Substitutions in a minibinder against adenosylmethionine decarboxylase

An arginine projects from a helix of adenosylmethionine decarboxylase from Thermodesulfobacteriota bacterium, with a leucine one turn before it and a glutamate one turn after. This partly charged, partly nonpolar surface was the target for a series of variants of a 93-residue minibinder. All structures and binding effects described here were computed rather than measured.

Target sequence: MEGKTLLVNIYNVLPELLSSDEIVKLLLIRTIEAADMTPVLHTLQIAHFPIPVKDKGFRGEYGLSAGIVLIESHVYIHTWPEKNYMRYEMSSCKDFGEKKVLNVLKTILGNKIKIEYQAIPWEIKNE

Starting binder sequence: QLTKEEYVELLLQILLKVAAVILKANPDGKEQAKGIVAERKAIVKKYGVKLKKRFTKKEVAAAFKKERPDTPVSEYEDDVEFLLNRMNSVVDQ

Here is the predicted structure of the unmutated complex.
Amino acid sequence: MEGKTLLVNIYNVLPELLSSDEIVKLLLIRTIEAADMTPVLHTLQIAHFPIPVKDKGFRGEYGLSAGIVLIESHVYIHTWPEKNYMRYEMSSCKDFGEKKVLNVLKTILGNKIKIEYQAIPWEIKNE
Amino acid sequence: QLTKEEYVELLLQILLKVAAVILKANPDGKEQAKGIVAERKAIVKKYGVKLKKRFTKKEVAAAFKKERPDTPVSEYEDDVEFLLNRMNSVVDQ
């Protein structure tokens, strides 16, 4: 069985988007749909964490760590609003269109973001 | 456990709230918000759901009020009308 993990670094993101539960929910849902994966909806989880005091130039905000289980594996997001940055990770035993996922990220997060990504193939040995 | 209709309604509510966040956060956010709201066509097509519910001006304004609690309505009323018209165009098909 072959699979793939897509690792995405996303820079130049407006910090207000990175502190929004609704943005993160939409990112998860729409990238899963673009990849033709099947979410286990009740596993959607979002945790909030405080931004370090020295970085509170945009005071009162928090970072998000969020994820959802797929039938095919998982998707996770972690945001650093104080760094204008997030990571996106999709792992699946089913092949998927990386460009379709990246296009969803750009549509939701805006055209000024910078994306760096890599796809890491993996294999489950039969024996 | 959601029906197709309930799931689509949930997604449309998320799209509305996301668009309100974008319009607050990004001064040039109207094109970005248009792109987000246009995704409703793909959602409707994928699930084959006929949408009956129109968004009201009150519902749309509430999303903006949450994001801009101290801003007079008059300062974002154009954004409310913009988003209302875009969200409801799918329902009228």

In the starting design, binder helix 1 ran along the target helix. Binder Y7 met target E33 and L41, binder L11 lay against target I29, and binder I14, L15 and V18 gathered around target L26. From binder helix 2, E39 formed a salt bridge with the arginine, target R30, while binder Q32 and I36 reached target residues T107 to G110. Each substitution was made in the running best and compared with it.

The binder substitution I14Y ranked far lower than the starting design. Isoleucine had rested against target L26, whereas the tyrosine design could not be placed on the target with confidence. The ring may have been too large for the space, but no reliable contacts were available to confirm this.

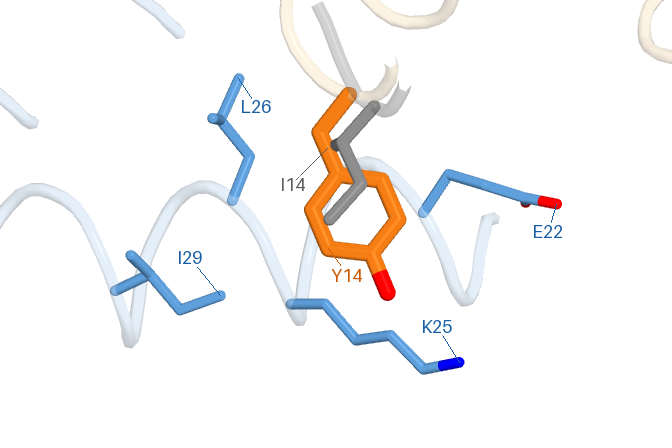
I14Y near target E22, K25, L26 and I29, with the old side chain in gray, the new one in orange and target residues in blue. These views use one predicted model apiece and draw its polar contacts as dashes; the discussion ignores those that don't recur across predictions.

With V18A, predicted affinity increased, and this design became the running best. Valine had contacted target E22, I23 and L26, and alanine kept I23 and L26. Elsewhere, binder I14, V21 and I36 gained contacts with target K25, I23 and L26, respectively, suggesting that the smaller side chain let its neighbors settle against the target.

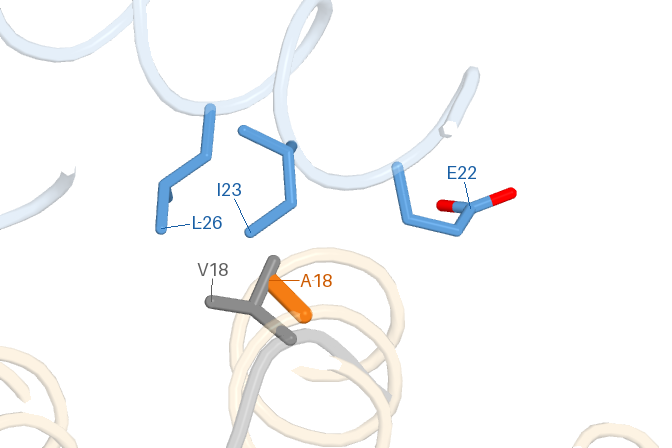
V18A beside target E22, I23 and L26.

Q32Y caused a large decrease in predicted affinity. The glutamine had hydrogen-bonded to the backbone of target I108 and L109. Tyrosine stayed against target G110 but bonded to the backbone of target N111 instead. A flexible amide probably suited the exposed backbone at this helix end better than a long, rigid phenol.

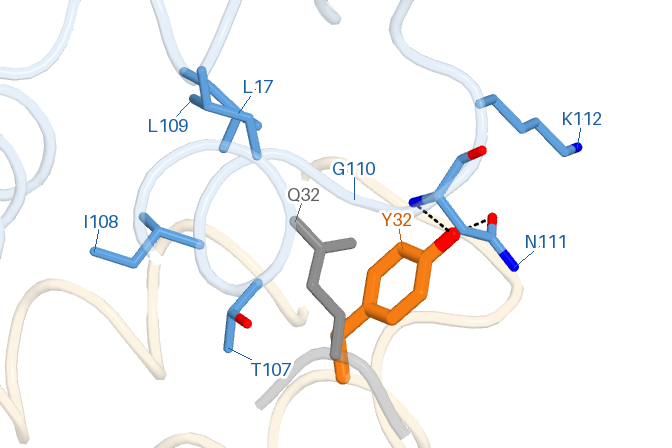
Q32Y with target L17 and the stretch from T107 to K112.

The L15A design ranked higher and was carried forward, giving L15A+V18A. Leucine had by now only grazed target L26, and alanine made similarly faint contact with target L26 and R30. The gains lay elsewhere: binder L2 met target L41, the backbone of binder I36 hydrogen-bonded to target R30, and binder K46 formed a salt bridge with target E33. Any benefit therefore appeared to be indirect.

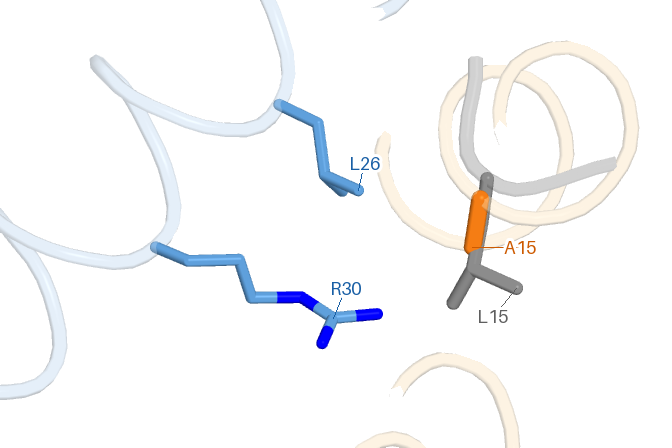
L15A next to target L26 and R30.

Predicted affinity increased with L11D, making L11D+L15A+V18A the running best. Aspartate preserved the contact that leucine had made with target I29 and added a salt bridge to target R30. This charge pairing plausibly outweighed losses elsewhere, which included the bonds from binder Y7 and K46 to target E33.

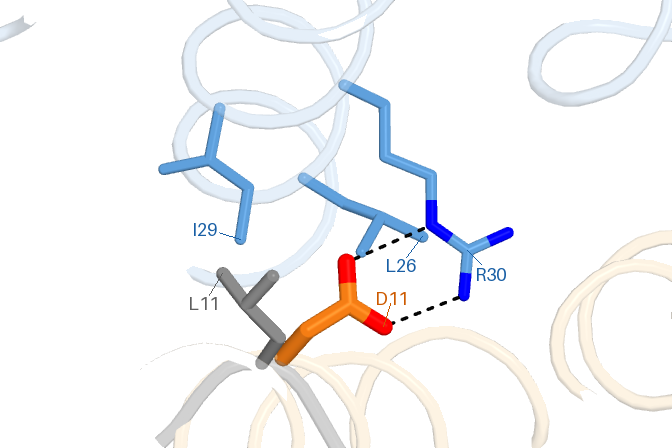
L11D among target L26, I29 and R30.

Y7W ranked lower and was not kept. Tryptophan retained the tyrosine's contacts with target P39 and L41, reached target I29 and hydrogen-bonded to target E33. Farther along the helix, however, binder I14 and A18 lost target E22, and binder A15 lost target L26. The larger ring may have gained its contacts at the expense of the helix's overall fit.

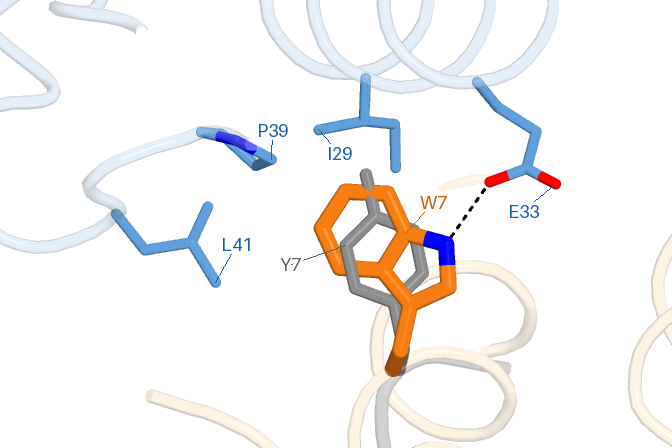
Y7W with target I29, E33, P39 and L41.

At the same position, Y7K ranked far lower. Lysine found no lasting contact with the target, so the packing against target P39 and L41 disappeared, and new interactions of binder K46 and Y47 with target E33 did not compensate. This nonpolar patch seemed to suit an aromatic ring much better than a flexible, charged chain.

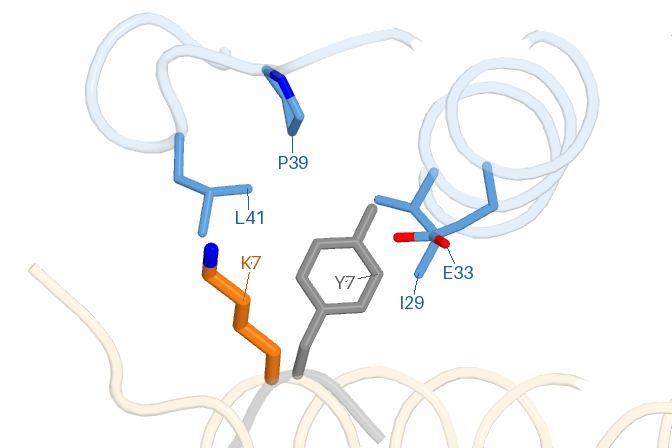
Y7K near target I29, E33, P39 and L41.

I14Q decreased predicted affinity. In the running best, isoleucine lay against target E22, K25 and L26. Glutamine hydrogen-bonded to the side chain and backbone of target E22 and touched target K25, L26 and I29, while binder A15 lost target L26. The new bonds may not have repaid the cost of removing an amide from water.

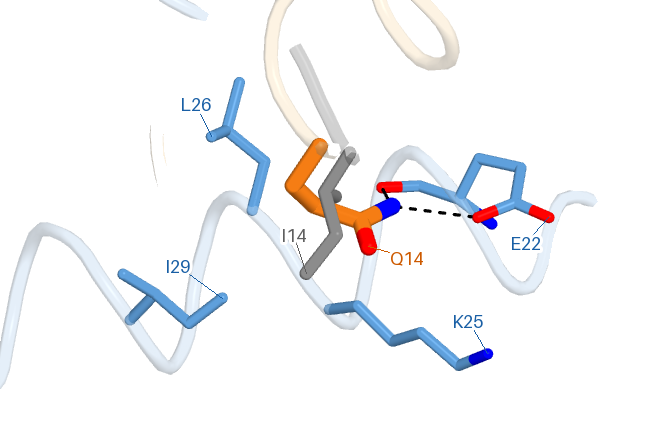
I14Q alongside target E22, K25, L26 and I29.

I43K left predicted affinity about the same, and the running best was retained. Both isoleucine and lysine only brushed target E33. Despite its complementary charge, lysine formed no salt bridge, and a new hydrogen bond between binder Y47 and target E33 brought no evident advantage.

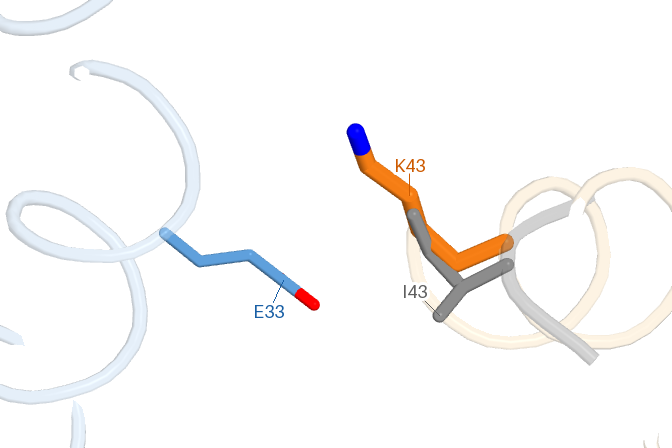
I43K beside target E33.

The N26H design ranked about level with the running best and was not adopted. Histidine in this binder loop leaned on target L14 just as asparagine had, which suggested that either polar side chain could supply the contact.

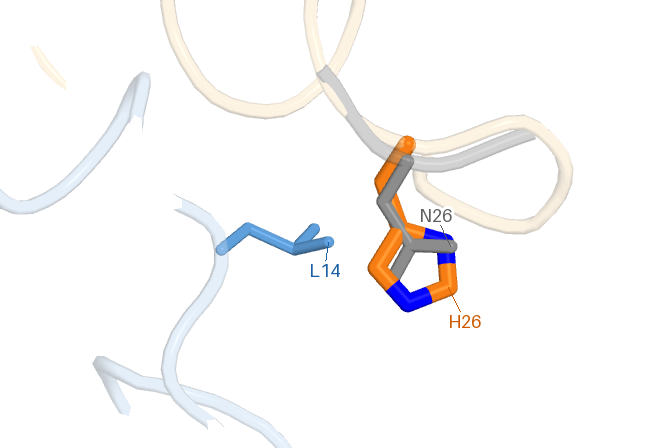
N26H next to target L14.

With L16F, the design ranked lower. Neither leucine nor phenylalanine at this helix 1 position made persistent contact with the target, so the interface contacts did not explain the result. An effect on the binder's own packing was one possibility.

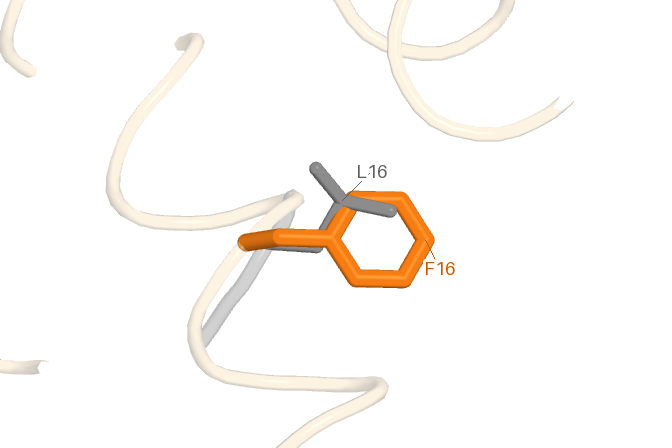
L16F, with no target residue close enough to be shown.

Predicted affinity decreased with V21A. Valine had nestled against target S20 and I23, whereas alanine only skimmed these residues and target L17. Binder I14 and A15 also lost their contacts with target E22 and L26, respectively. The branched side chain was probably needed to span the gap at this end of helix 1.

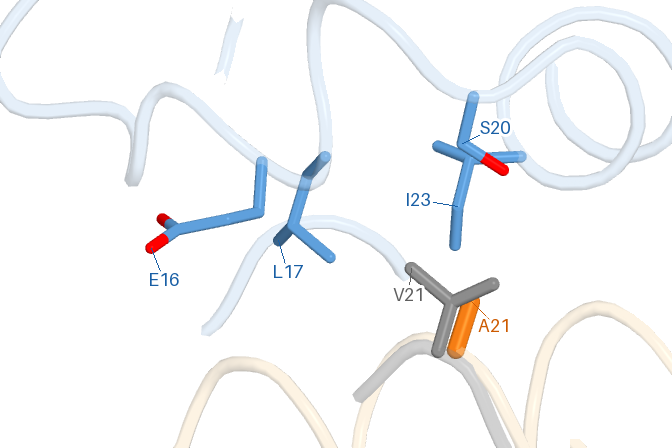
V21A with target E16, L17, S20 and I23.

A15L, which restored the starting residue, ranked about the same, and alanine stayed in the running best. Either side chain contacted target L26. The earlier advantage of alanine was thus not seen once binder D11 was present, suggesting that the preference at this position depended on its surroundings.

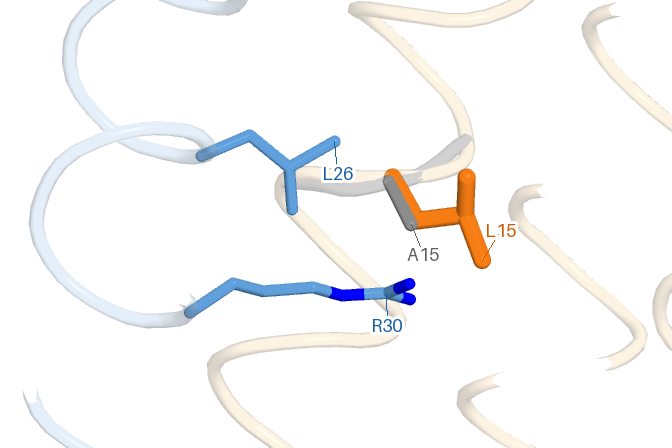
A15L near target L26 and R30.

I36Q, in helix 2, ranked lower. Glutamine kept the isoleucine's contact with target I108 and its backbone hydrogen bond to target R30. It also touched target L26 and added hydrogen bonds to target R30 and the T107 backbone. Yet binder Y7, I14 and A15 lost contacts with target P39, E22 and L26, respectively, so accommodating the polar group may have unsettled helix 1.

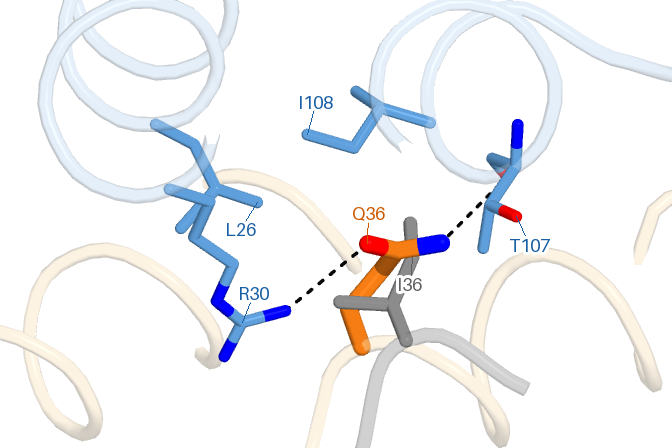
I36Q among target L26, R30, T107 and I108.

The substitution I14H decreased predicted affinity. Histidine held on to target K25 and reached target I29, but gave up the isoleucine's contacts with target E22 and L26. Binder D11 also parted from target I29. A flat, polar ring apparently fitted this surface less well than a branched aliphatic chain.

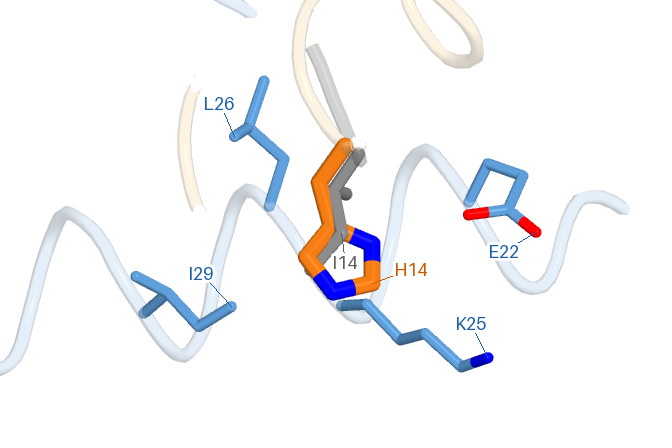
I14H beside target E22, K25, L26 and I29.

The charge reversal E39R ranked lower. Glutamate had formed a salt bridge with target R30 while lying near the like-charged target E33. Arginine inverted the arrangement, pairing with E33 and pressing its positive charge close to R30. Pairing with R30 appeared to be the more valuable option, although lost helix 1 contacts with target E22 and P39 may also have mattered.

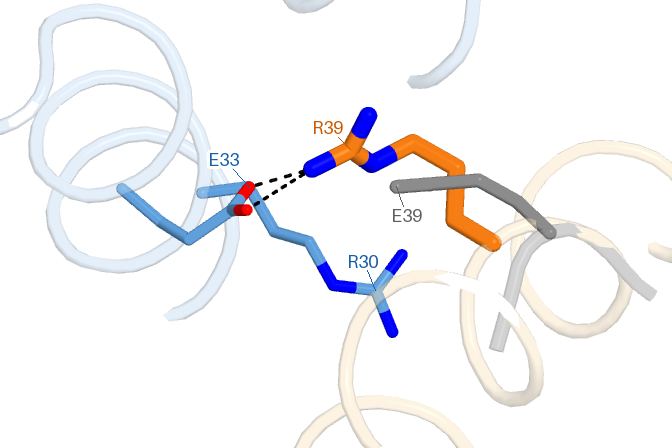
E39R with target R30 and E33.

I14A brought a decrease in predicted affinity. Where isoleucine had covered target E22, K25 and L26, alanine made only glancing contact with target L26 and I29, and binder A18 lost target E22 and I23. A methyl group was probably too small to fill the space.

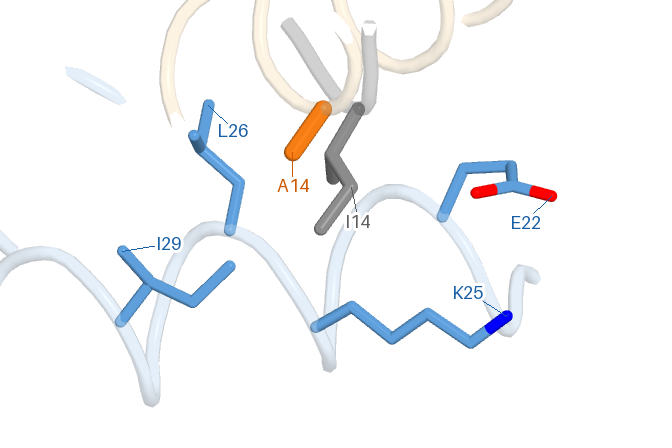
I14A near target E22, K25, L26 and I29.

The best design overall was L11D+L15A+V18A. It ranked far higher than the starting design, and its interface was predicted with confidence.

Final binder sequence: QLTKEEYVELDLQIALKAAAVILKANPDGKEQAKGIVAERKAIVKKYGVKLKKRFTKKEVAAAFKKERPDTPVSEYEDDVEFLLNRMNSVVDQ

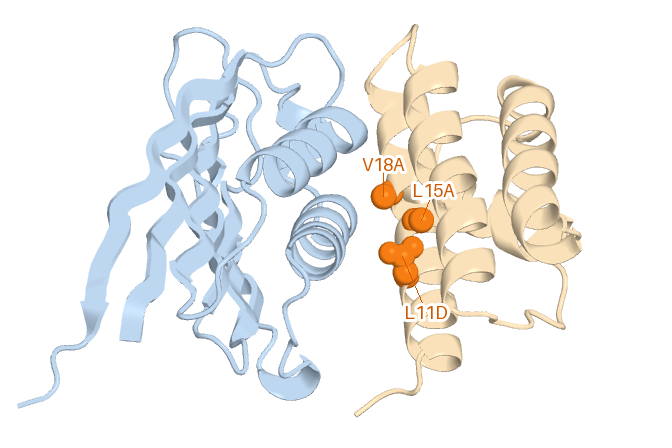
The whole final complex, with the target in pale blue, the binder in pale orange and the side chains of L11D, L15A and V18A as orange spheres.

Taken together, the predictions favored a binder whose helix 1 side chains were matched in size to the target surface. Binder position 14 did best with isoleucine against target E22, K25 and L26, ahead of smaller, polar and aromatic replacements. Alanine was preferred to valine at binder position 18, but valine to alanine at position 21, although both faced target I23. At binder position 7, tyrosine suited target P39 and L41 better than tryptophan and far better than lysine. On helix 2, isoleucine at position 36 was favored against target I108.

Among polar interactions, the predictions favored acidic residues at binder positions 11 and 39 to pair with target R30, and glutamine at position 32 to bond with the target backbone at I108. Binder positions 15, 26 and 43 tolerated the alternatives tried in the final background. The changes to avoid, by predicted affinity, were tyrosine at binder position 14 or 32, phenylalanine at 16, positive charge at 7 or 39, and glutamine in place of isoleucine at 14 or 36, even though it added hydrogen bonds.